# Designing a minibinder for ribosome maturation factor RimM

The target is RimM from a Gemmatimonadota bacterium, possibly just one domain of it.

Target sequence: MTGSDNWLVVAELGRAHGIRGEVMARLRGVDAETLASLPDLRLVEAEGKERRIRVTRVRSKNDGWILSLEGVQDRNTAETLRGAELKAERSELPEPDDDEWYIADLVGMNVVTEDGREVGRLEQVLQLPANDVFVVQGDAGEVLLPVIDDVIVDVDAEEGKVIVHLLPGLLDEPEEEA

Starting binder: SEEREYRESRRSLEALQREYGASEDEARFMREQFDSLFYAADPDNRERPIEILFRFFRQIMDGYYQ

Co-folded model of the target and the binder:
């Protein structure tokens, strides 16, 4: 894993907004001011094409954000970006605050329960619009943990540990062995 | 091809939704997560992330996380 050179998703683009090339967006891991300040973003379109781009304006709307993007000035162009992602280099992002973290910093950590039971090593994070999912490799197989307050108790970056609350029955009855 | 892979995976998602009798809201929720994951995943290895996503959906529908 090359954590210091990772490109992280900082926004997911939705439908075009208006006729002047704005797009709706959800922000990931950064606030609007930070996103607007980043000098060099990668736009990754749904087909996997990447290009450099800058966000020229970020403004709020109800339960989301609206972005203006360098070189995107009409609705037809903006609509082609539906489903695209903006990525930033990890080194350009601010250090996380309390209870915040970047995914690239978490992979490789040990996952344990509150009472010290070892669950496994965090191997992968699935990033979903609703919540992320930790994929933990344990001795008995993979354990899937949603990143929600009821499950993720604490992330101790200094000790390299993720402390979790396991829901009853999650590990007790592997479906393939019953 | 990507289009073929998408359709085959979408068929599997729809089968899961039918198995659980997913409501329209639940089906839309699952599709939104699936579409995001499908295009974010490594084009050369989508099977693994999709399998993990479907296991996660089953956990939700079984009530582990509501």
């Amino acid at each position: 894993m090359t954590g210091s050179d990772n490109w992280l998703v900082v926004a997911e683009l939705g439908r075009a907004h208006g006729i002047r090339g704005e797009v709706m967006a959800r922000l990931r891991g950064v606030d609007a001011e930070t996103l607007a300040s980043l000098p060099d973003l990668r736009l990754v379109e749904a087909e996997g094409k990447e290009r450099r781009i800058r966000v020229t304006r970020v403004r709020s709307k109800n339960d989301g954000w609206i972005l203006s993007l360098e070189g995107v000035q009409d609705r037809n162009t903006a609509e082609t970006l539906r489903g695209a992602e903006l990525k930033a280099e990890r080194s350009e992002l601010p250090e996380p605050d309390d209870d915040e973290w970047y995914i690239a910093d978490l992979v490789g950590m040990n996952v344990v329960t509150e009472d010290g039971r070892e669950v496994g090593r965090l191997e992968q994070v699935l990033q979903l619009p609703a919540n992320d999912v930790f994929v933990v490799q344990g001795d008995a197989g993979e354990v899937l943990l949603p990143v929600i307050d009821d499950v993720i108790v604490d992330v101790d970056a200094e000790e390299g540990k993720v402390i979790v609350h396991l829901l009853p029955g999650l590990l007790d009855e592997p479906e393939e062995e019953a | 091809s990507e289009e073929r892979e998408y359709r085959e995976s979408r068929r599997s998602l729809e089968a899961l939704q039918r198995e659980y009798g997913a409501s329209e809201d639940e089906a839309r929720f699952m599709r939104e997560q699936f579409d995001s994951l499908f295009y974010a995943a490594d084009p050369d290895n989508r099977e693994r992330p999709i399998e993990i996503l479907f296991r996660f959906f089953r956990q939700i529908m079984d009530g582990y996380y509501q």

However plausible they seem, all structures and binding effects here are computed predictions, not measurements.

## Helix 3 and the binder's tail

In helix 3, Arg55 pairs with the target's Glu142 and touches its Leu144, while Phe56 rests on target Leu128, Val133 and Pro146. Do Arg55Ala and Phe56Glu do anything to binding? Yes, they are predicted to weaken it greatly, and no reliable pose emerges. Removing a salt bridge and putting a charge against a hydrophobic patch could both contribute.

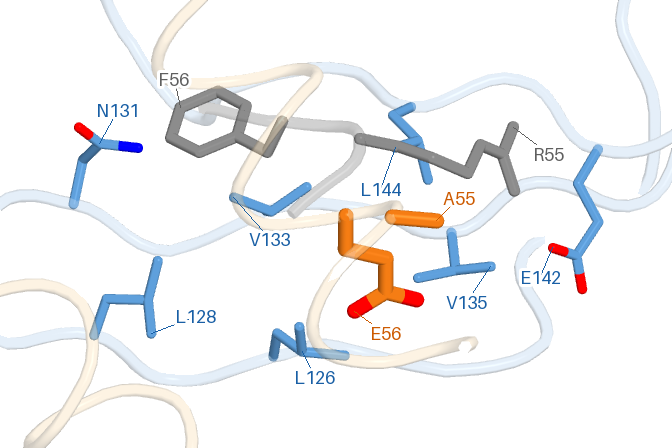
Arg55Ala and Phe56Glu overlaid on the parent's pose near target Leu128, Val133 and Glu142, with old side chains gray, new ones orange and target residues blue. These views use one predicted model apiece and draw its polar contacts as dashes; the description keeps to bonds found in a majority of the models.

Gln33, in helix 2, touches target Pro129 and hydrogen-bonds to the backbone of Ala130. Tyr65, in the tail, bonds to the backbone of target Leu144 and lies against Pro146, Val151 and Leu167. After Gln33Ile and Tyr65Arg, how does the design compare with its parent, the best so far? Predicted binding is far worse, with no dependable placement. Isoleucine's side chain cannot hydrogen-bond, and arginine probably suits the tyrosine's nonpolar surroundings poorly.

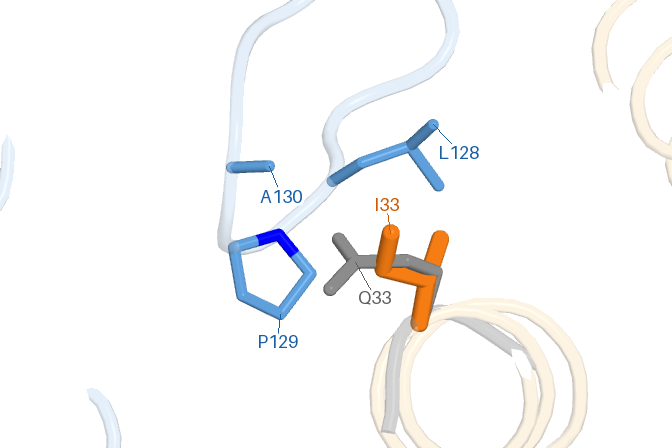
Gln33Ile overlaid on the parent's pose beside target Pro129 and Ala130.

Asp62, in helix 3, has no lasting target contact, and Tyr64, in the tail, only grazes target residues Leu167 to Leu170. Would you say the binder attaches better with Asp62Arg and Tyr64Ile? No, it is predicted to attach less well. Ile64 settles against target Leu167, and Arg62 finds no partner. These contacts do not explain the decline.

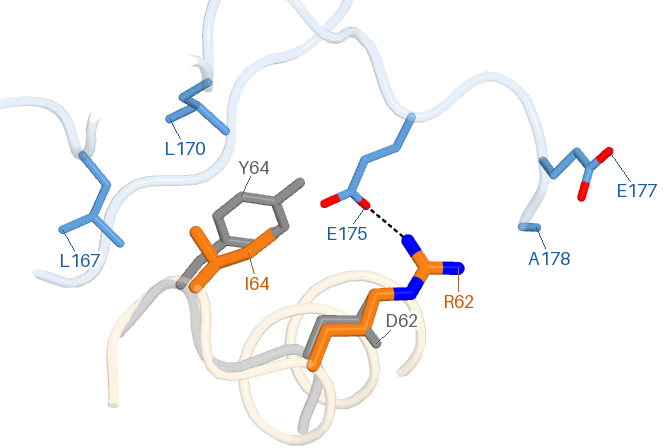
Asp62Arg and Tyr64Ile, with the parent overlaid on the new pose, near target Leu167 and Leu170.

Glu2, in helix 1, makes no stable contact, whereas Arg55 engages both the side chain and the backbone of target Glu142. Is binding worse or better with Glu2Arg and Arg55Met? Worse, by prediction. Arg2 remains unengaged, and Met55 touches target Leu144 but loses both links to Glu142. That suggests a nonpolar chain replaces only part of what arginine does here.

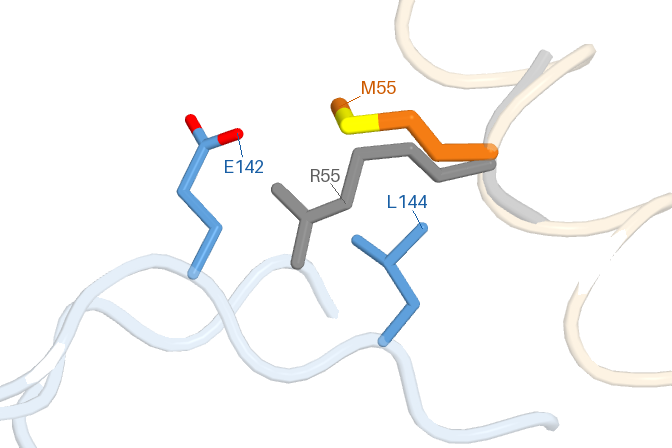
Arg55Met beside target Glu142 and Leu144.

Arg48, in helix 3, forms another salt bridge to target Glu142, and Tyr65 lies on the patch around target Pro146. Is it true that Arg48Asn and Tyr65Met boost affinity? No, predicted affinity falls steeply. Asn48 merely brushes target Gln124, and Met65 has no lasting contact. The binder's Gln59 now reaches target Leu170, but this seems poor compensation for a salt bridge and a well-seated ring.

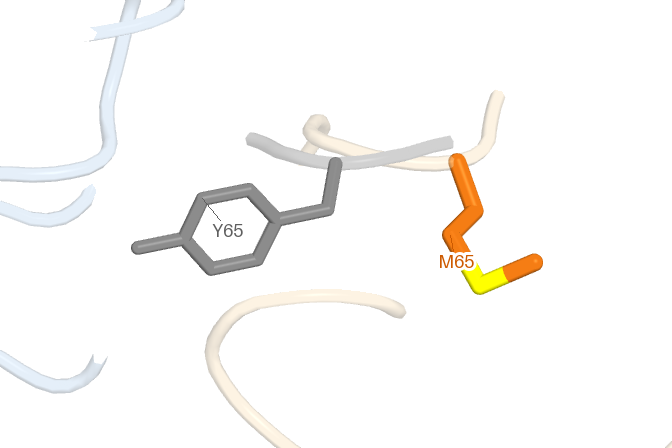
Tyr65Met, with the parent overlaid on the new pose and no target residue near enough to draw.

Glu2 has no regular partner, while Phe56 covers target Leu128, Val133 and Pro146. Do Glu2Arg and Phe56Tyr make any difference to binding? Yes, they are predicted to strengthen it, and this design becomes the parent. Tyr56 keeps the ring's contacts, adds target Leu144 and hydrogen-bonds to Asn131. Arg2 forms a salt bridge with target Asp63, though Tyr65 loses its backbone bond. The new hydroxyl plausibly satisfies a polar neighbor without sacrificing packing, but either mutation could be responsible.

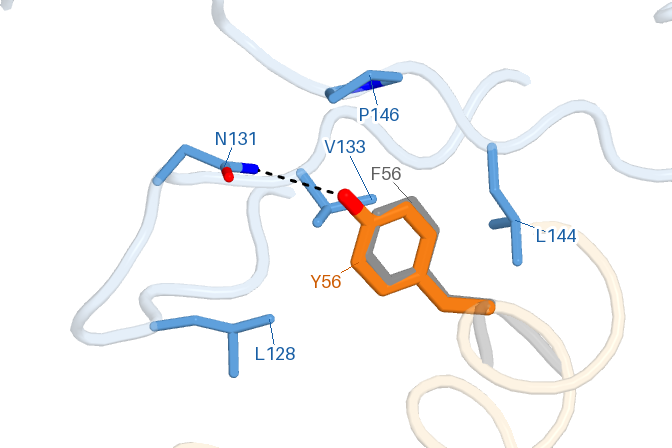
Phe56Tyr, with the parent overlaid on the new pose, among target Leu128, Asn131, Val133 and Pro146.

## Helix 2 and the adjoining loop

Leu37 in helix 2 and Leu53 in helix 3 both lean on target Leu126 and Leu128. Following Leu37Ile and Leu53Ile, how does binding compare with the parent's? It is predicted to be worse. Ile37 keeps both contacts, but Ile53 reaches only Leu128, and Arg2's salt bridge disappears. Isoleucine branches closer to the backbone than leucine, which may impair the fit or the helices themselves.

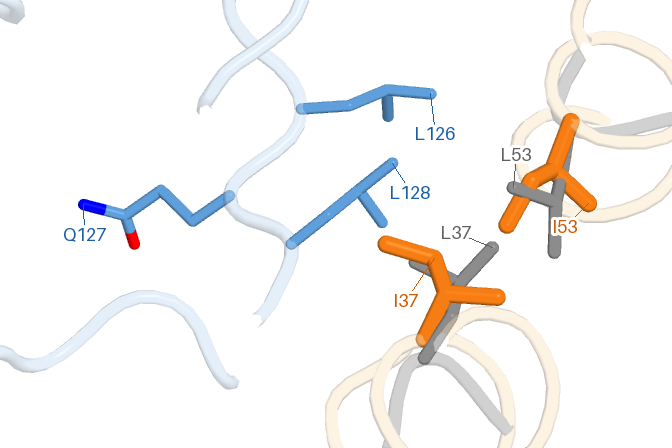
Leu37Ile and Leu53Ile facing target Leu126 and Leu128.

Ala40, in helix 2, skims target Arg26, and Gln59, in helix 3, now hydrogen-bonds to the backbone of target Leu144. Can you tell whether Ala40Thr and Gln59Met make the binder attach better? They do not: predicted binding is about as before, and the parent stays. Thr40 has no stable contact, while Met59 lies against target Leu144 and Leu170. Tyr65 regains its backbone bond, and Leu37 loses target Leu128, so gains and losses may cancel.

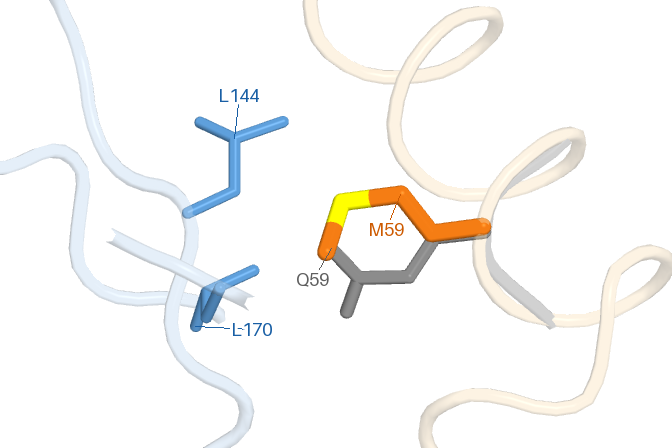
Gln59Met, with the parent overlaid on the new pose, beside target Leu144 and Leu170.

Asp42 and Pro43, in the loop after helix 2, make only glancing contact with target Arg26. Is binding worse or better with Asp42Glu and Pro43Trp? The prediction is worse. Neither larger side chain finds a lasting partner, and Arg2 loses its salt bridge. Replacing proline might loosen the loop, though the contacts offer no clear explanation.

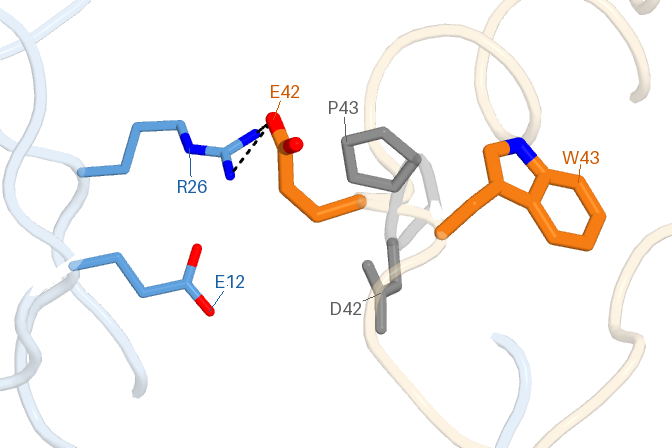
Asp42Glu and Pro43Trp, with the parent overlaid on the new pose, near target Glu12 and Arg26.

## The target's hydrophobic strands and their edges

Tyr56 covers the patch around target Val133 and bonds to Asn131, while the parent's Tyr65 touches target Pro146 and Ile148. Is it true or false that Tyr56Gln and Tyr65Lys raise affinity? False: predicted affinity plunges, and the binder has no trustworthy pose. Both replacements are polar and flexible, and probably cannot cover nonpolar surface as the rings do.

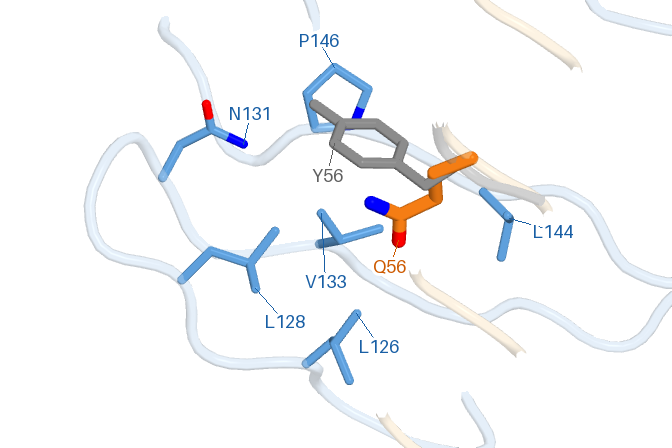
Tyr56Gln overlaid on the parent's pose among target Leu128, Asn131, Val133 and Pro146.

Asp42 hardly reaches target Arg26, while Ile52, in helix 3, sits against target Val135 and Leu144. Do Asp42Gln and Ile52Val affect binding at all? Yes, they are predicted to weaken it severely, leaving no convincing pose. The shorter valine may underfill its site, and the loop may miss its aspartate, but the two effects cannot be separated.

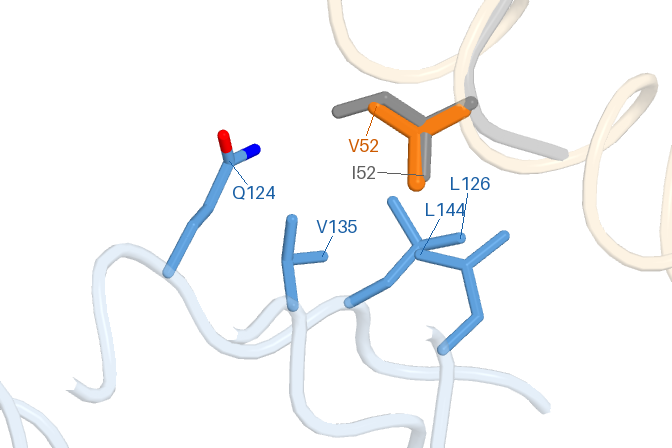
Ile52Val overlaid on the parent's pose near target Leu126, Val135 and Leu144.

Leu53 nestles against target Leu126 and Leu128, and the terminal Gln66 has no regular contact. With Leu53Tyr and Gln66Lys, how does the design compare with its parent? It is predicted to bind far worse, and cannot be placed reliably. The likelier cause is that tyrosine is too bulky and polar for a site between leucines.

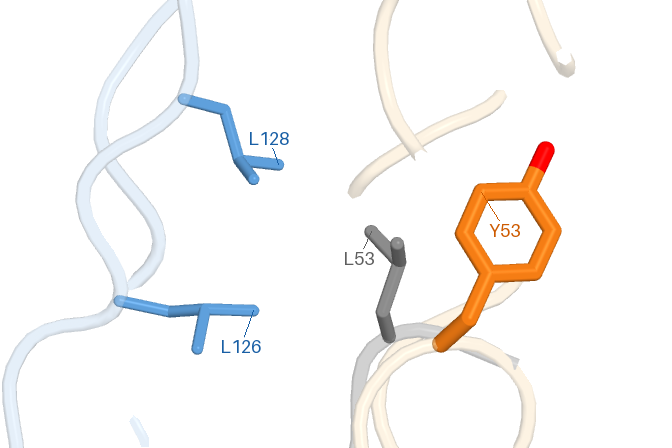
Leu53Tyr overlaid on the parent's pose against target Leu126 and Leu128.

Ile52 touches target Val135 and Leu144, and Tyr65 touches target Pro146 and Ile148. Would you expect the binder to attach better after Ile52Val and Tyr65Phe? It is predicted to attach less well. Val52 contacts target Leu126 and Leu144 but loses Val135, while Phe65 lies on Pro146 and Leu170. Both designs with Val52 decline, hinting that this site needs more bulk. Phenylalanine also lacks the hydroxyl with which tyrosine can bond to the target's backbone.

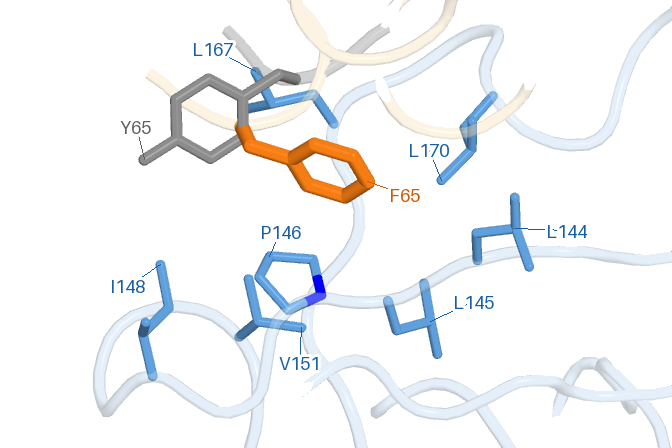
Tyr65Phe near target Pro146, Ile148 and Leu170.

Ile52 shares target Leu144 with Gln59, which bonds to its backbone, and also touches target Val135. Is binding worse or better with Ile52Leu and Gln59Leu? It is predicted to be better, and this design becomes the parent. Leu52 spans target Leu126 and Val135, Leu59 covers Leu144, and Tyr65 recovers its bond to that residue's backbone. Meanwhile Arg2's salt bridge vanishes, and Leu37 and Leu53 lose target Leu126. Helix-friendly leucines may fit these strands better, although Met59 also restores Tyr65's bond in a design with no net gain, so the credit stays with the pair.

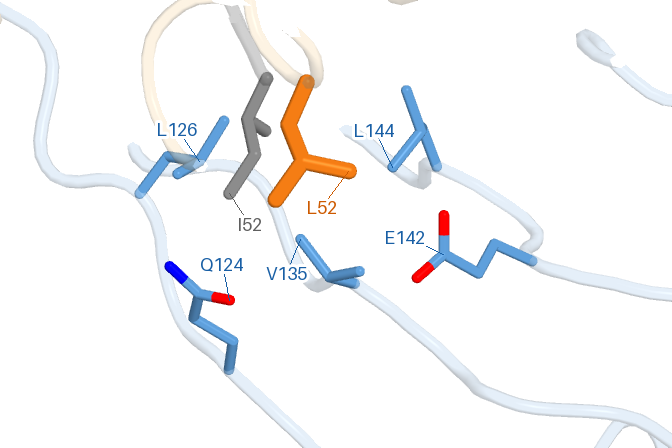
Ile52Leu beside target Leu126, Val135 and Leu144.

Gln33 touches target Pro129 and bonds to the backbone of Ala130, and Arg55 pairs with target Glu142. Is it true that Gln33His and Arg55Tyr increase affinity? No, predicted affinity drops sharply, and no credible pose remains. Tyrosine cannot supply the salt bridge, and histidine may not reproduce glutamine's hydrogen-bond geometry.

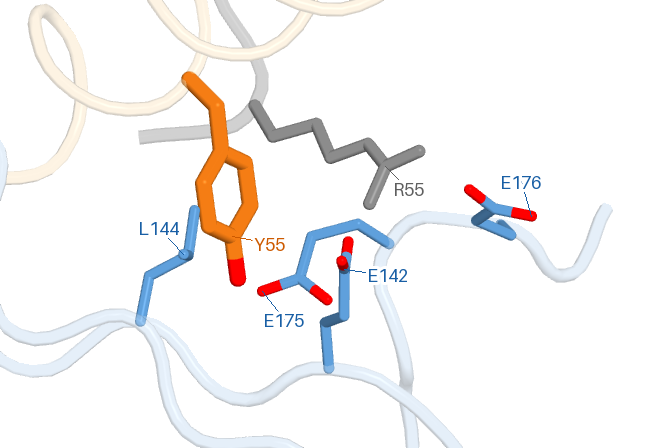
Arg55Tyr overlaid on the parent's pose near target Glu142 and Leu144.

## The interface as a whole

The best design carries Glu2Arg, Ile52Leu, Phe56Tyr and Gln59Leu. It is predicted to bind far better than the starting binder, with a confidently modelled interface.

Final sequence: SREREYRESRRSLEALQREYGASEDEARFMREQFDSLFYAADPDNRERPIELLFRYFRLIMDGYYQ

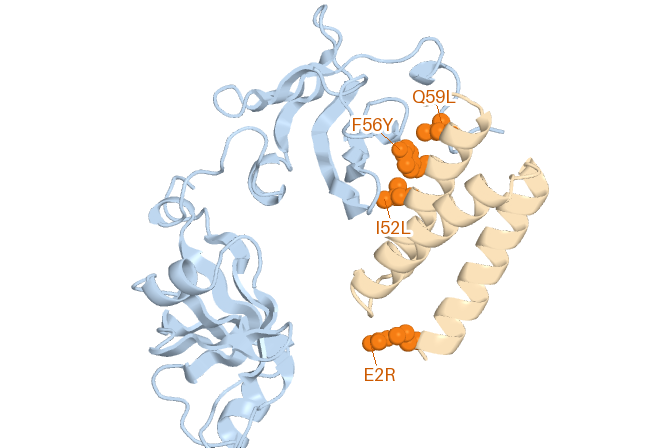
The final complex, with the target pale blue, the binder pale orange and the side chains that differ from the start as orange spheres.

Since the mutations come in pairs, each position's role is an inference. The predictions favor leucines at binder positions 37, 52, 53 and 59, covering the target's Leu126, Leu128, Val135 and Leu144. They favor tyrosines at 56 and 65, which combine nonpolar packing with hydrogen bonds to target Asn131 and the Leu144 backbone. Tyr64 joins in, packing on target Gly169 and Leu170 and bonding to Gly169 and Glu173.

Around this core, the predictions favor Arg48 and Arg55 facing target Glu142. They also favor Gln33, which, with Phe29 and Ser36, holds the target's Pro129–Ala130 loop. Arg2 has no stable target contact in the best design.

The predictions argue against replacing the rings at 56 and 65 with charged or flexible side chains, shrinking position 52, crowding position 53, or giving up the arginines that face Glu142. Even the loop at 42 and 43, which scarcely meets the target, appears best left alone.